# Shaping a nanobody against flagellar protein FliT

The target is the flagellar protein FliT from Eubacteriales, or possibly one domain of it. The site is a mostly helical surface mixing charged, polar and hydrophobic side chains.

Target sequence: MIELANKYKDISLDIINKLKNKDIEEINELLDIRQNILDDVTNSKQFKDILLKENILNIDETIKSLVKEQIESKKEEIKEHNRSKKASMSYINIGKENLNIFNKKV

Starting nanobody: QVQLVESGGGLVQAGGSLRLSCAASGSLSSYIFTGWYRQAPGKQRELVAAIFRNGGITYADSVKGRFTLSRDNAKNTVYLQMNSLKPEDTAVYYCNVYDRRDYWGQGTQVTVSS

Co-folded model of the target and the binder:
Amino acid sequence: MIELANKYKDISLDIINKLKNKDIEEINELLDIRQNILDDVTNSKQFKDILLKENILNIDETIKSLVKEQIESKKEEIKEHNRSKKASMSYINIGKENLNIFNKKV
Amino acid sequence: QVQLVESGGGLVQAGGSLRLSCAASGSLSSYIFTGWYRQAPGKQRELVAAIFRNGGITYADSVKGRFTLSRDNAKNTVYLQMNSLKPEDTAVYYCNVYDRRDYWGQGTQVTVSS
């Protein structure tokens, strides 16, 4: 459980780094990898306890705020290009890809 | 608008120490995220250490046990104590504050000679 929790935290920090560097294309893949770690968890209480000690709630709050900022910035770009422009925007799956460990059915 | 003033960079031999300071114009205890990033030539900026609003601290694995982040709320200043410095720690170090927007300092050069 310690190794899985550390990996989960490290990926979550990498998501923050990518968001701050505006490197958006890899975010969905990182969120998928993070979700796959949850599928390998065999002791969800131990996993959650380790992540809480590693500040995962603060990390997740930071991710949510950064993702929200990116969406708002993209909406402003779309408004500027509203004359028949095709907006190709990578979807960030915020509601399903956030930390759901406390709500996970195990 | 948040303004950030970094100090404490310089040249140091491997194994040496430096202390970086970052003074903020606003209250550090209200920001979601305060900390340090670094960028080596030809590399992407990477997180070094951060402190969250509630006082929780996180470190990059490459600096754990060598670097210590601290915050003085009365002075609105965050410090990075860097010990056991290695040539690979050579980079421009940026103070960063996040509170709905990212704010960055000008950067301070840290050079570690072998």

All structures and binding outcomes here are computed, not measured. Residues are numbered sequentially along each chain, not by an antibody scheme. Each variant is made from, and compared with, the best so far, called the working design.

## Gly56 to Tyr, Tyr98 to Phe

Do Gly56 to Tyr and Tyr98 to Phe reduce binding? Yes, predicted binding falls. The binder's CDR2 loop gains a ring and CDR3 loses a hydroxyl. Neither the start nor this variant docks reliably, so contacts cannot explain why.

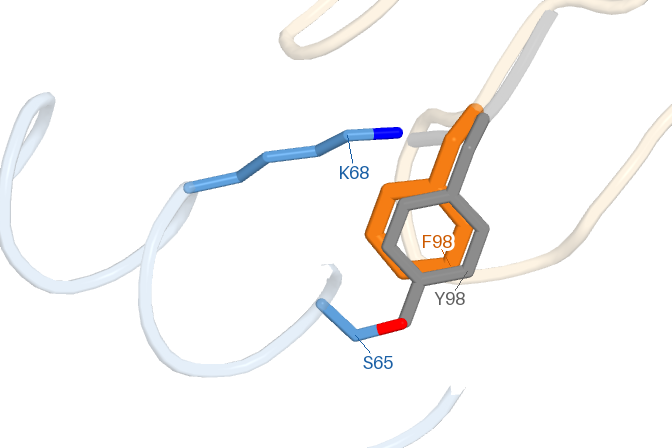
Tyr98 to Phe near target Ser65 and Lys68, with the old side chain gray, the new orange and target residues blue. Here and below, any dashes link polar atoms that lie close in one sampled model; a bond that most other predictions lack is treated as absent in the text.

## Phe52 to Trp, Arg53 to Ser

Do Phe52 to Trp and Arg53 to Ser improve complementarity? No, modelled binding worsens. CDR2 gains a larger ring and loses a positive charge, but its placement remains uncertain.

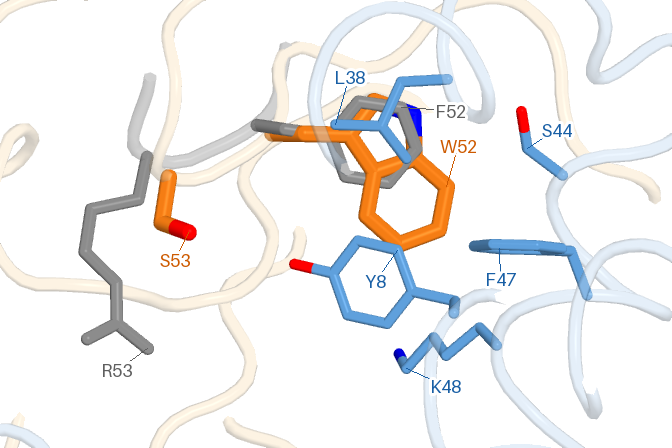
Phe52 to Trp and Arg53 to Ser, with target Tyr8 and Phe47.

## Phe52 to Ala, Thr58 to Val

Will Phe52 to Ala and Thr58 to Val strengthen engagement? No, it is predicted to weaken. CDR2 sheds a ring and a hydroxyl, again without trustworthy contacts to interpret.

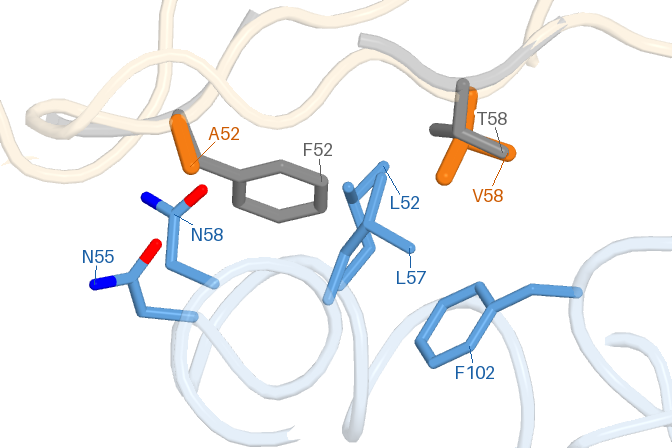
Phe52 to Ala and Thr58 to Val, with target Asn55 and Asn58.

## Asn54 to Tyr, Tyr98 to Arg

With Asn54 to Tyr and Tyr98 to Arg, does the binder hold on as well? No, its computed hold is weaker. Added CDR2 bulk and CDR3 charge leave the binding geometry unresolved.

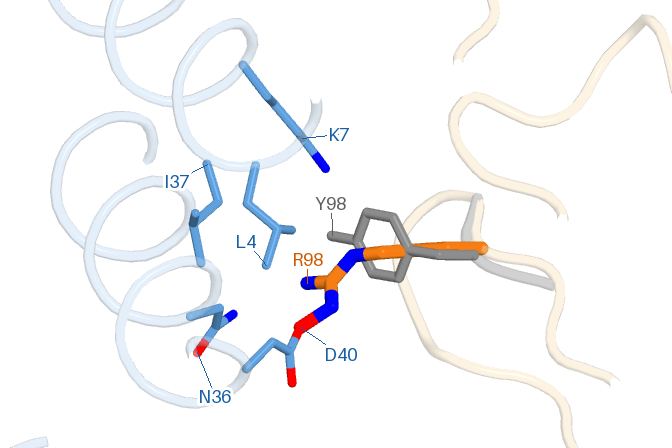
Tyr98 to Arg, with target Asn36 and Asp40.

## Phe33 to Glu, Thr58 to Val

Do Phe33 to Glu and Thr58 to Val reduce binding? No, predicted binding rises greatly, and a well-defined complex emerges. Glu33 in CDR1 forms a salt bridge with target Lys20, which phenylalanine cannot do. Val58 in CDR2, with a methyl in place of threonine's hydroxyl, rests against hydrophobic target Leu13.

Both matches plausibly help, though neither is tested alone. This variant becomes the working design.

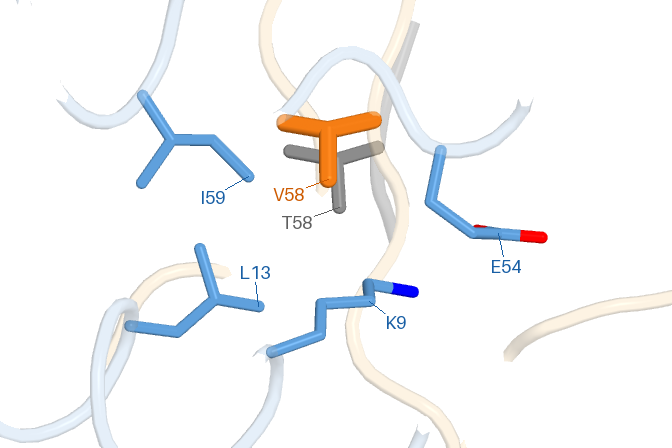
Thr58 to Val, with target Leu13 and Ile59.

## Gly56 to Leu, Tyr98 to Asp

Do Gly56 to Leu and Tyr98 to Asp improve the fit? No, modelled binding worsens sharply. Leu56 reaches target Ile59 and Thr62, but Tyr98's packing and hydrogen bonds with target Ser65 and Leu66 disappear as the binder shifts. Asp98 pairs with target Lys20 yet lies near target Glu69, where repulsion may add to the cost.

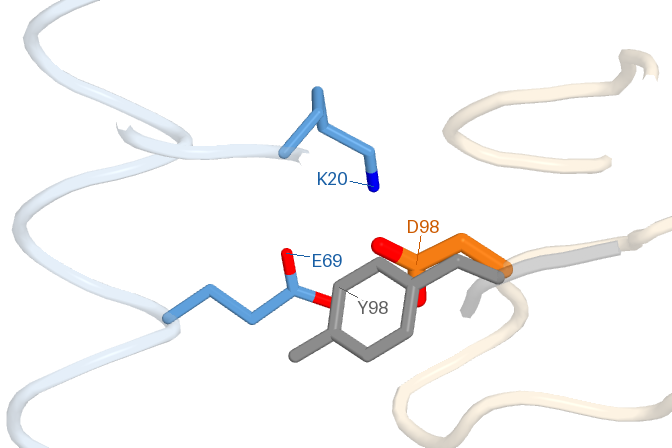
Tyr98 to Asp, with target Lys20 and Glu69.

## Asn54 to Ser, Ile57 to Thr

Will Asn54 to Ser and Ile57 to Thr let the binder engage more strongly? No, far less strongly in the prediction, with no dependable placement. In the working design's CDR2, Asn54 hydrogen-bonds to target Asn58, and Ile57's backbone to target Asn55. Serine may be too short to keep the first bond.

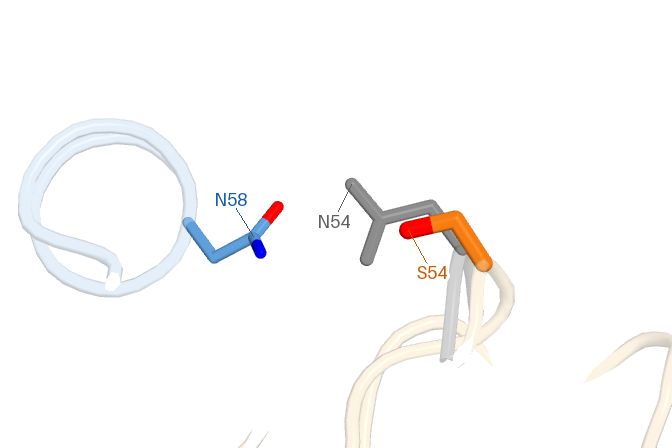
Asn54 to Ser, overlaid on the earlier pose beside target Asn58.

## Phe52 to Leu, Tyr59 to Phe

With Phe52 to Leu and Tyr59 to Phe, is the hold maintained? No, it is predicted to be much weaker. Leu52 still meets target Asn58 and Ile59, but binder position 59 loses its backbone hydrogen bond to target Lys9. The binder shifts, breaking the bonds from Glu33 and Tyr37 to target Lys20 and from Arg53 to target Glu61, which probably contributes.

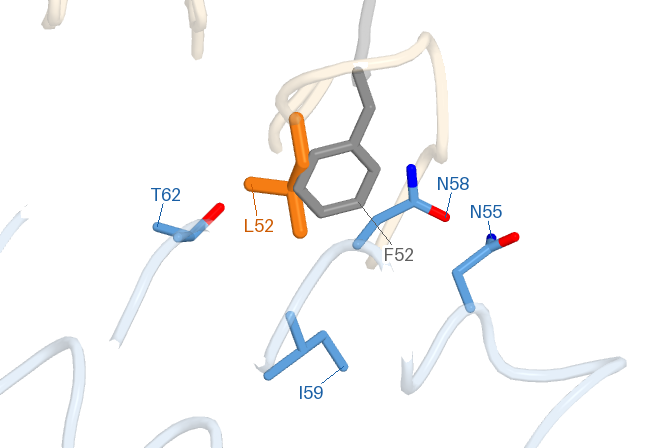
Phe52 to Leu, with target Asn58 and Ile59.

## Asn96 to Asp, Asp102 to Arg

Do Asn96 to Asp and Asp102 to Arg reduce binding? Yes, computed binding drops steeply, and docking becomes uncertain. Both original CDR3 residues engage target Lys20, Asn96 by a hydrogen bond and Asp102 by a salt bridge. Arginine may repel or crowd that lysine.

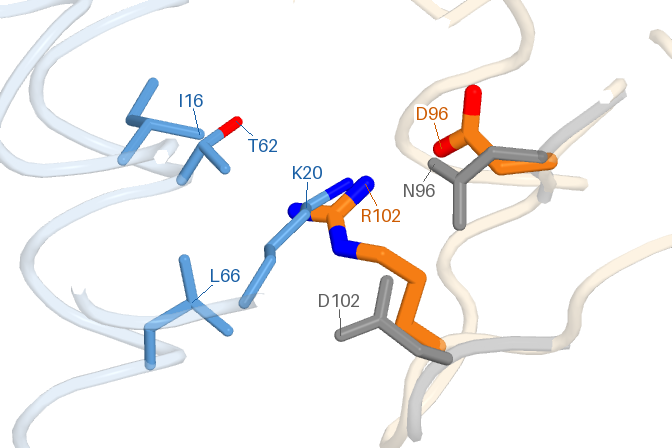
Asn96 to Asp and Asp102 to Arg, overlaid near target Ile16 and Lys20.

## Gly56 to Leu, Tyr98 to Lys

Do Gly56 to Leu and Tyr98 to Lys improve complementarity? No, predicted binding is far worse, with no settled arrangement. Flexible lysine probably cannot reproduce tyrosine's fit against target Ser65 and Leu66. However, Leu56 also accompanies the Asp98 replacement and could contribute to both losses.

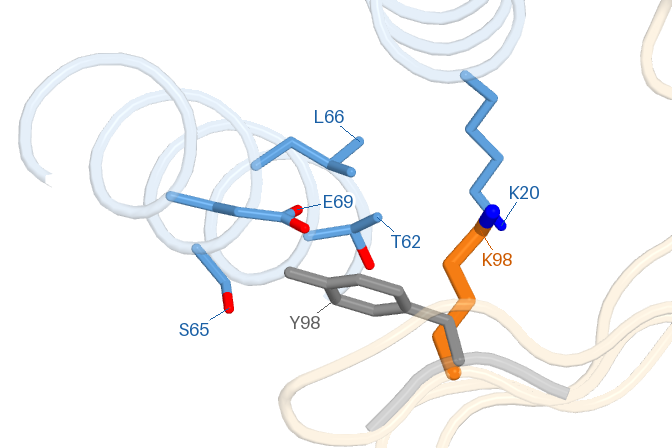
Tyr98 to Lys, overlaid near target Ser65, Leu66 and Glu69.

## Phe52 to Gly, Asn96 to Gly

Will Phe52 to Gly and Asn96 to Gly strengthen engagement? No, modelled engagement is much weaker and the complex poorly defined. The glycines remove a ring lying against target Asn58 and Ile59 and an amide bonded to target Lys20. They may also loosen both loops.

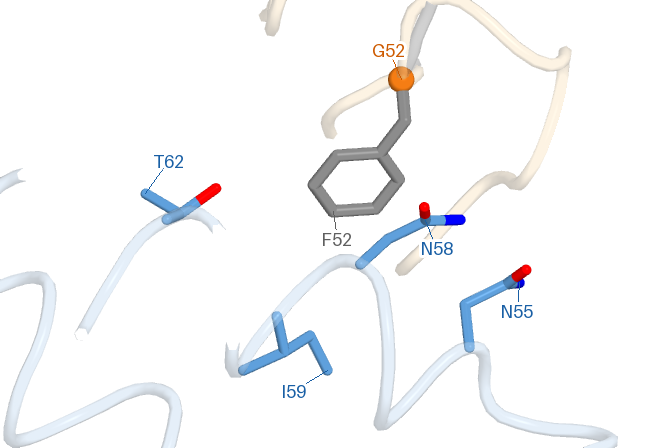
Phe52 to Gly, overlaid near target Asn58 and Ile59.

## Ile32 to Arg, Asp102 to Asn

With Ile32 to Arg and Asp102 to Asn, does the binder hold on as well? Yes, and its predicted hold is better. In CDR1, Ile32 contacts target Thr62, while the longer Arg32 also reaches target Ser65. Asn102 stays against target Lys20, trading a salt bridge for a hydrogen bond.

The broader packing may outweigh that trade and the loss of Arg53's salt bridge to target Glu61, but the replacements cannot be credited separately. Both enter the working design.

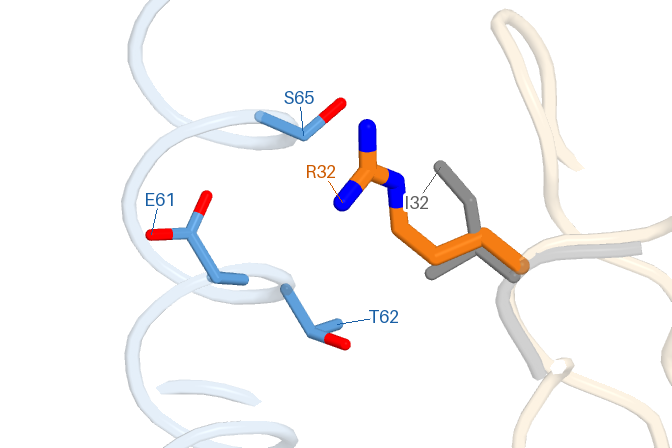
Ile32 to Arg, with target Glu61, Thr62 and Ser65.

## Glu33 to Met, Arg100 to Lys

Do Glu33 to Met and Arg100 to Lys reduce binding? Yes, predicted binding falls greatly, leaving no reliable placement. Neutral methionine cannot keep the salt bridge to target Lys20. Since Arg100 in CDR3 only grazes target Glu69 and lysine preserves its charge, losing Glu33 seems the likelier cause.

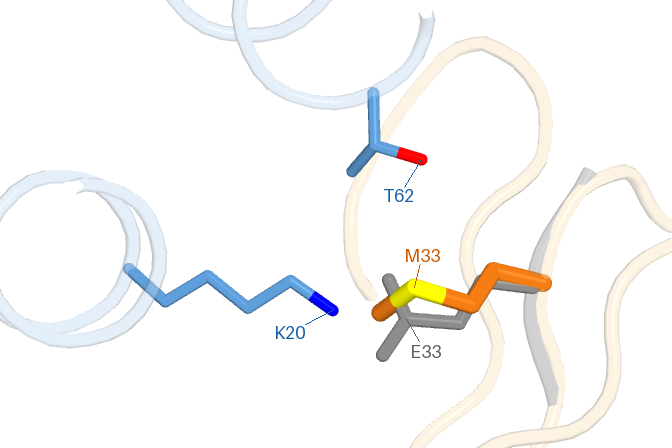
Glu33 to Met, overlaid near target Lys20 and Thr62.

## Asn54 to Ser, Gly56 to Trp

Do Asn54 to Ser and Gly56 to Trp improve the fit? No, computed binding is far worse and the geometry unclear. Serine again puts the hydrogen bond to target Asn58 at risk, while tryptophan may not fit where glycine just brushes target Asn55 and Asn58.

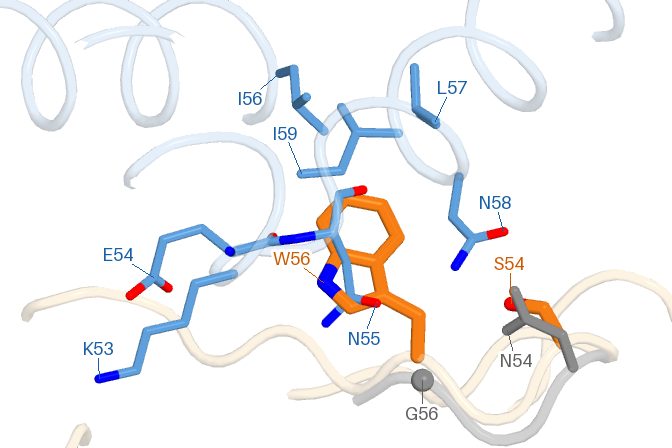
Asn54 to Ser and Gly56 to Trp, overlaid near target Asn55 and Asn58.

## Glu33 to Thr, Asn102 to Gln

Will Glu33 to Thr and Asn102 to Gln let the binder engage more strongly? No, much weaker binding is expected, without a clear docking position. Two partners of target Lys20 change together: threonine lacks the negative charge, and glutamine's extra length may misplace its amide.

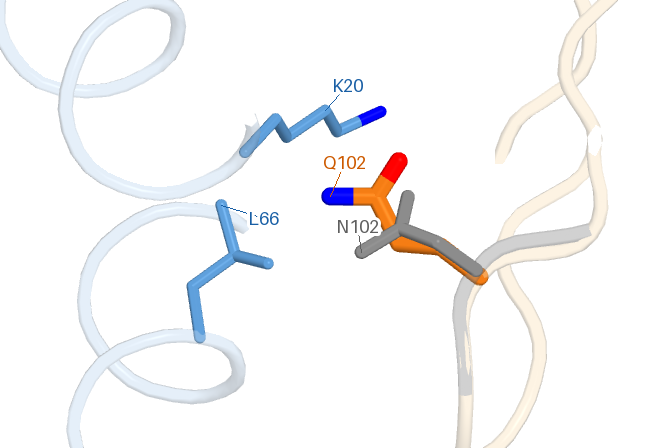
Asn102 to Gln, overlaid near target Lys20 and Leu66.

## Phe52 to Tyr, Tyr59 to Leu

With Phe52 to Tyr and Tyr59 to Leu, is the hold maintained? Yes, predicted binding is about the same. Leu59 keeps the backbone hydrogen bond to target Lys9, which needs no ring. Tyr52 stays against target Asn58 but leaves target Ile59, which Val58 picks up, and Arg32 loses target Thr62. Neither replacement is carried forward.

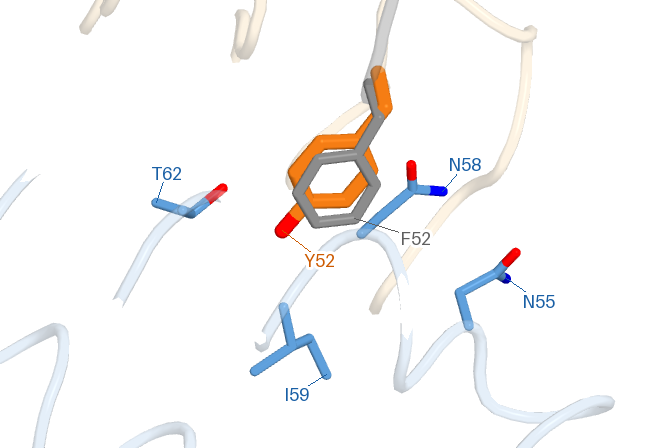
Phe52 to Tyr, with target Asn58 and Ile59.

## Glu33 to Asp, Phe52 to Tyr

Do Glu33 to Asp and Phe52 to Tyr reduce binding? Yes, modelled binding drops sharply, and placement becomes unreliable. Tyr52 is tolerated in the previous variant, so suspicion falls on Asp33. It keeps the charge but, one carbon shorter, may not reach target Lys20.

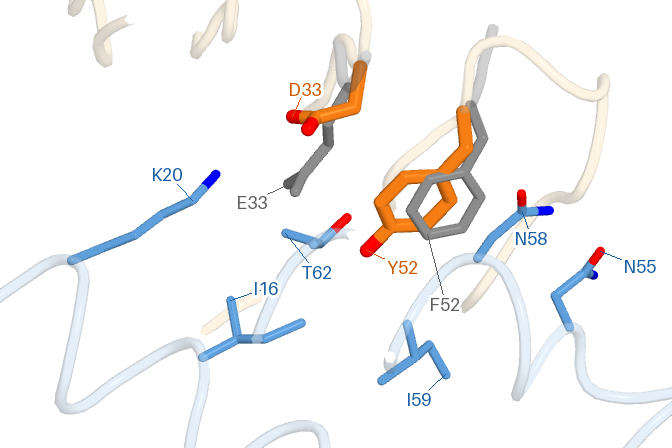
Glu33 to Asp and Phe52 to Tyr, overlaid near target Lys20 and Asn58.

## The final design and what FliT wants

The best design carries Ile32 to Arg, Phe33 to Glu, Thr58 to Val and Asp102 to Asn. It has a confidently modelled interface and is predicted to bind far better than the start.

Final sequence: QVQLVESGGGLVQAGGSLRLSCAASGSLSSYRETGWYRQAPGKQRELVAAIFRNGGIVYADSVKGRFTLSRDNAKNTVYLQMNSLKPEDTAVYYCNVYDRRNYWGQGTQVTVSS

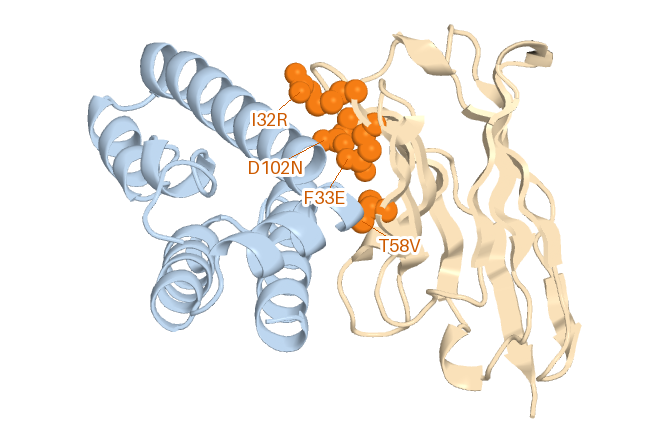
The final complex, with the target pale blue, the binder pale orange and changed side chains as orange spheres.

The predictions favor surrounding target Lys20 with a full-length glutamate at binder position 33 and short hydrogen-bonding partners at 96 and 102, supported by framework Tyr37 and Trp104. They also favor Val58 beside framework Leu47 on target Leu13, and Arg32 across target Thr62 and Ser65.

The best-predicted designs retain phenylalanine or tyrosine at 52, Asn54 bonded to target Asn58, and Tyr98 against target Ser65 and Leu66. Binder positions 57 and 59 contribute through their backbones.

The predictions argue against shortening or neutralizing Glu33, placing a positive charge at 102, adding bulk at Gly56, or removing the rings at 52 and 98. Because every variant changes two residues, each single-position preference remains an inference.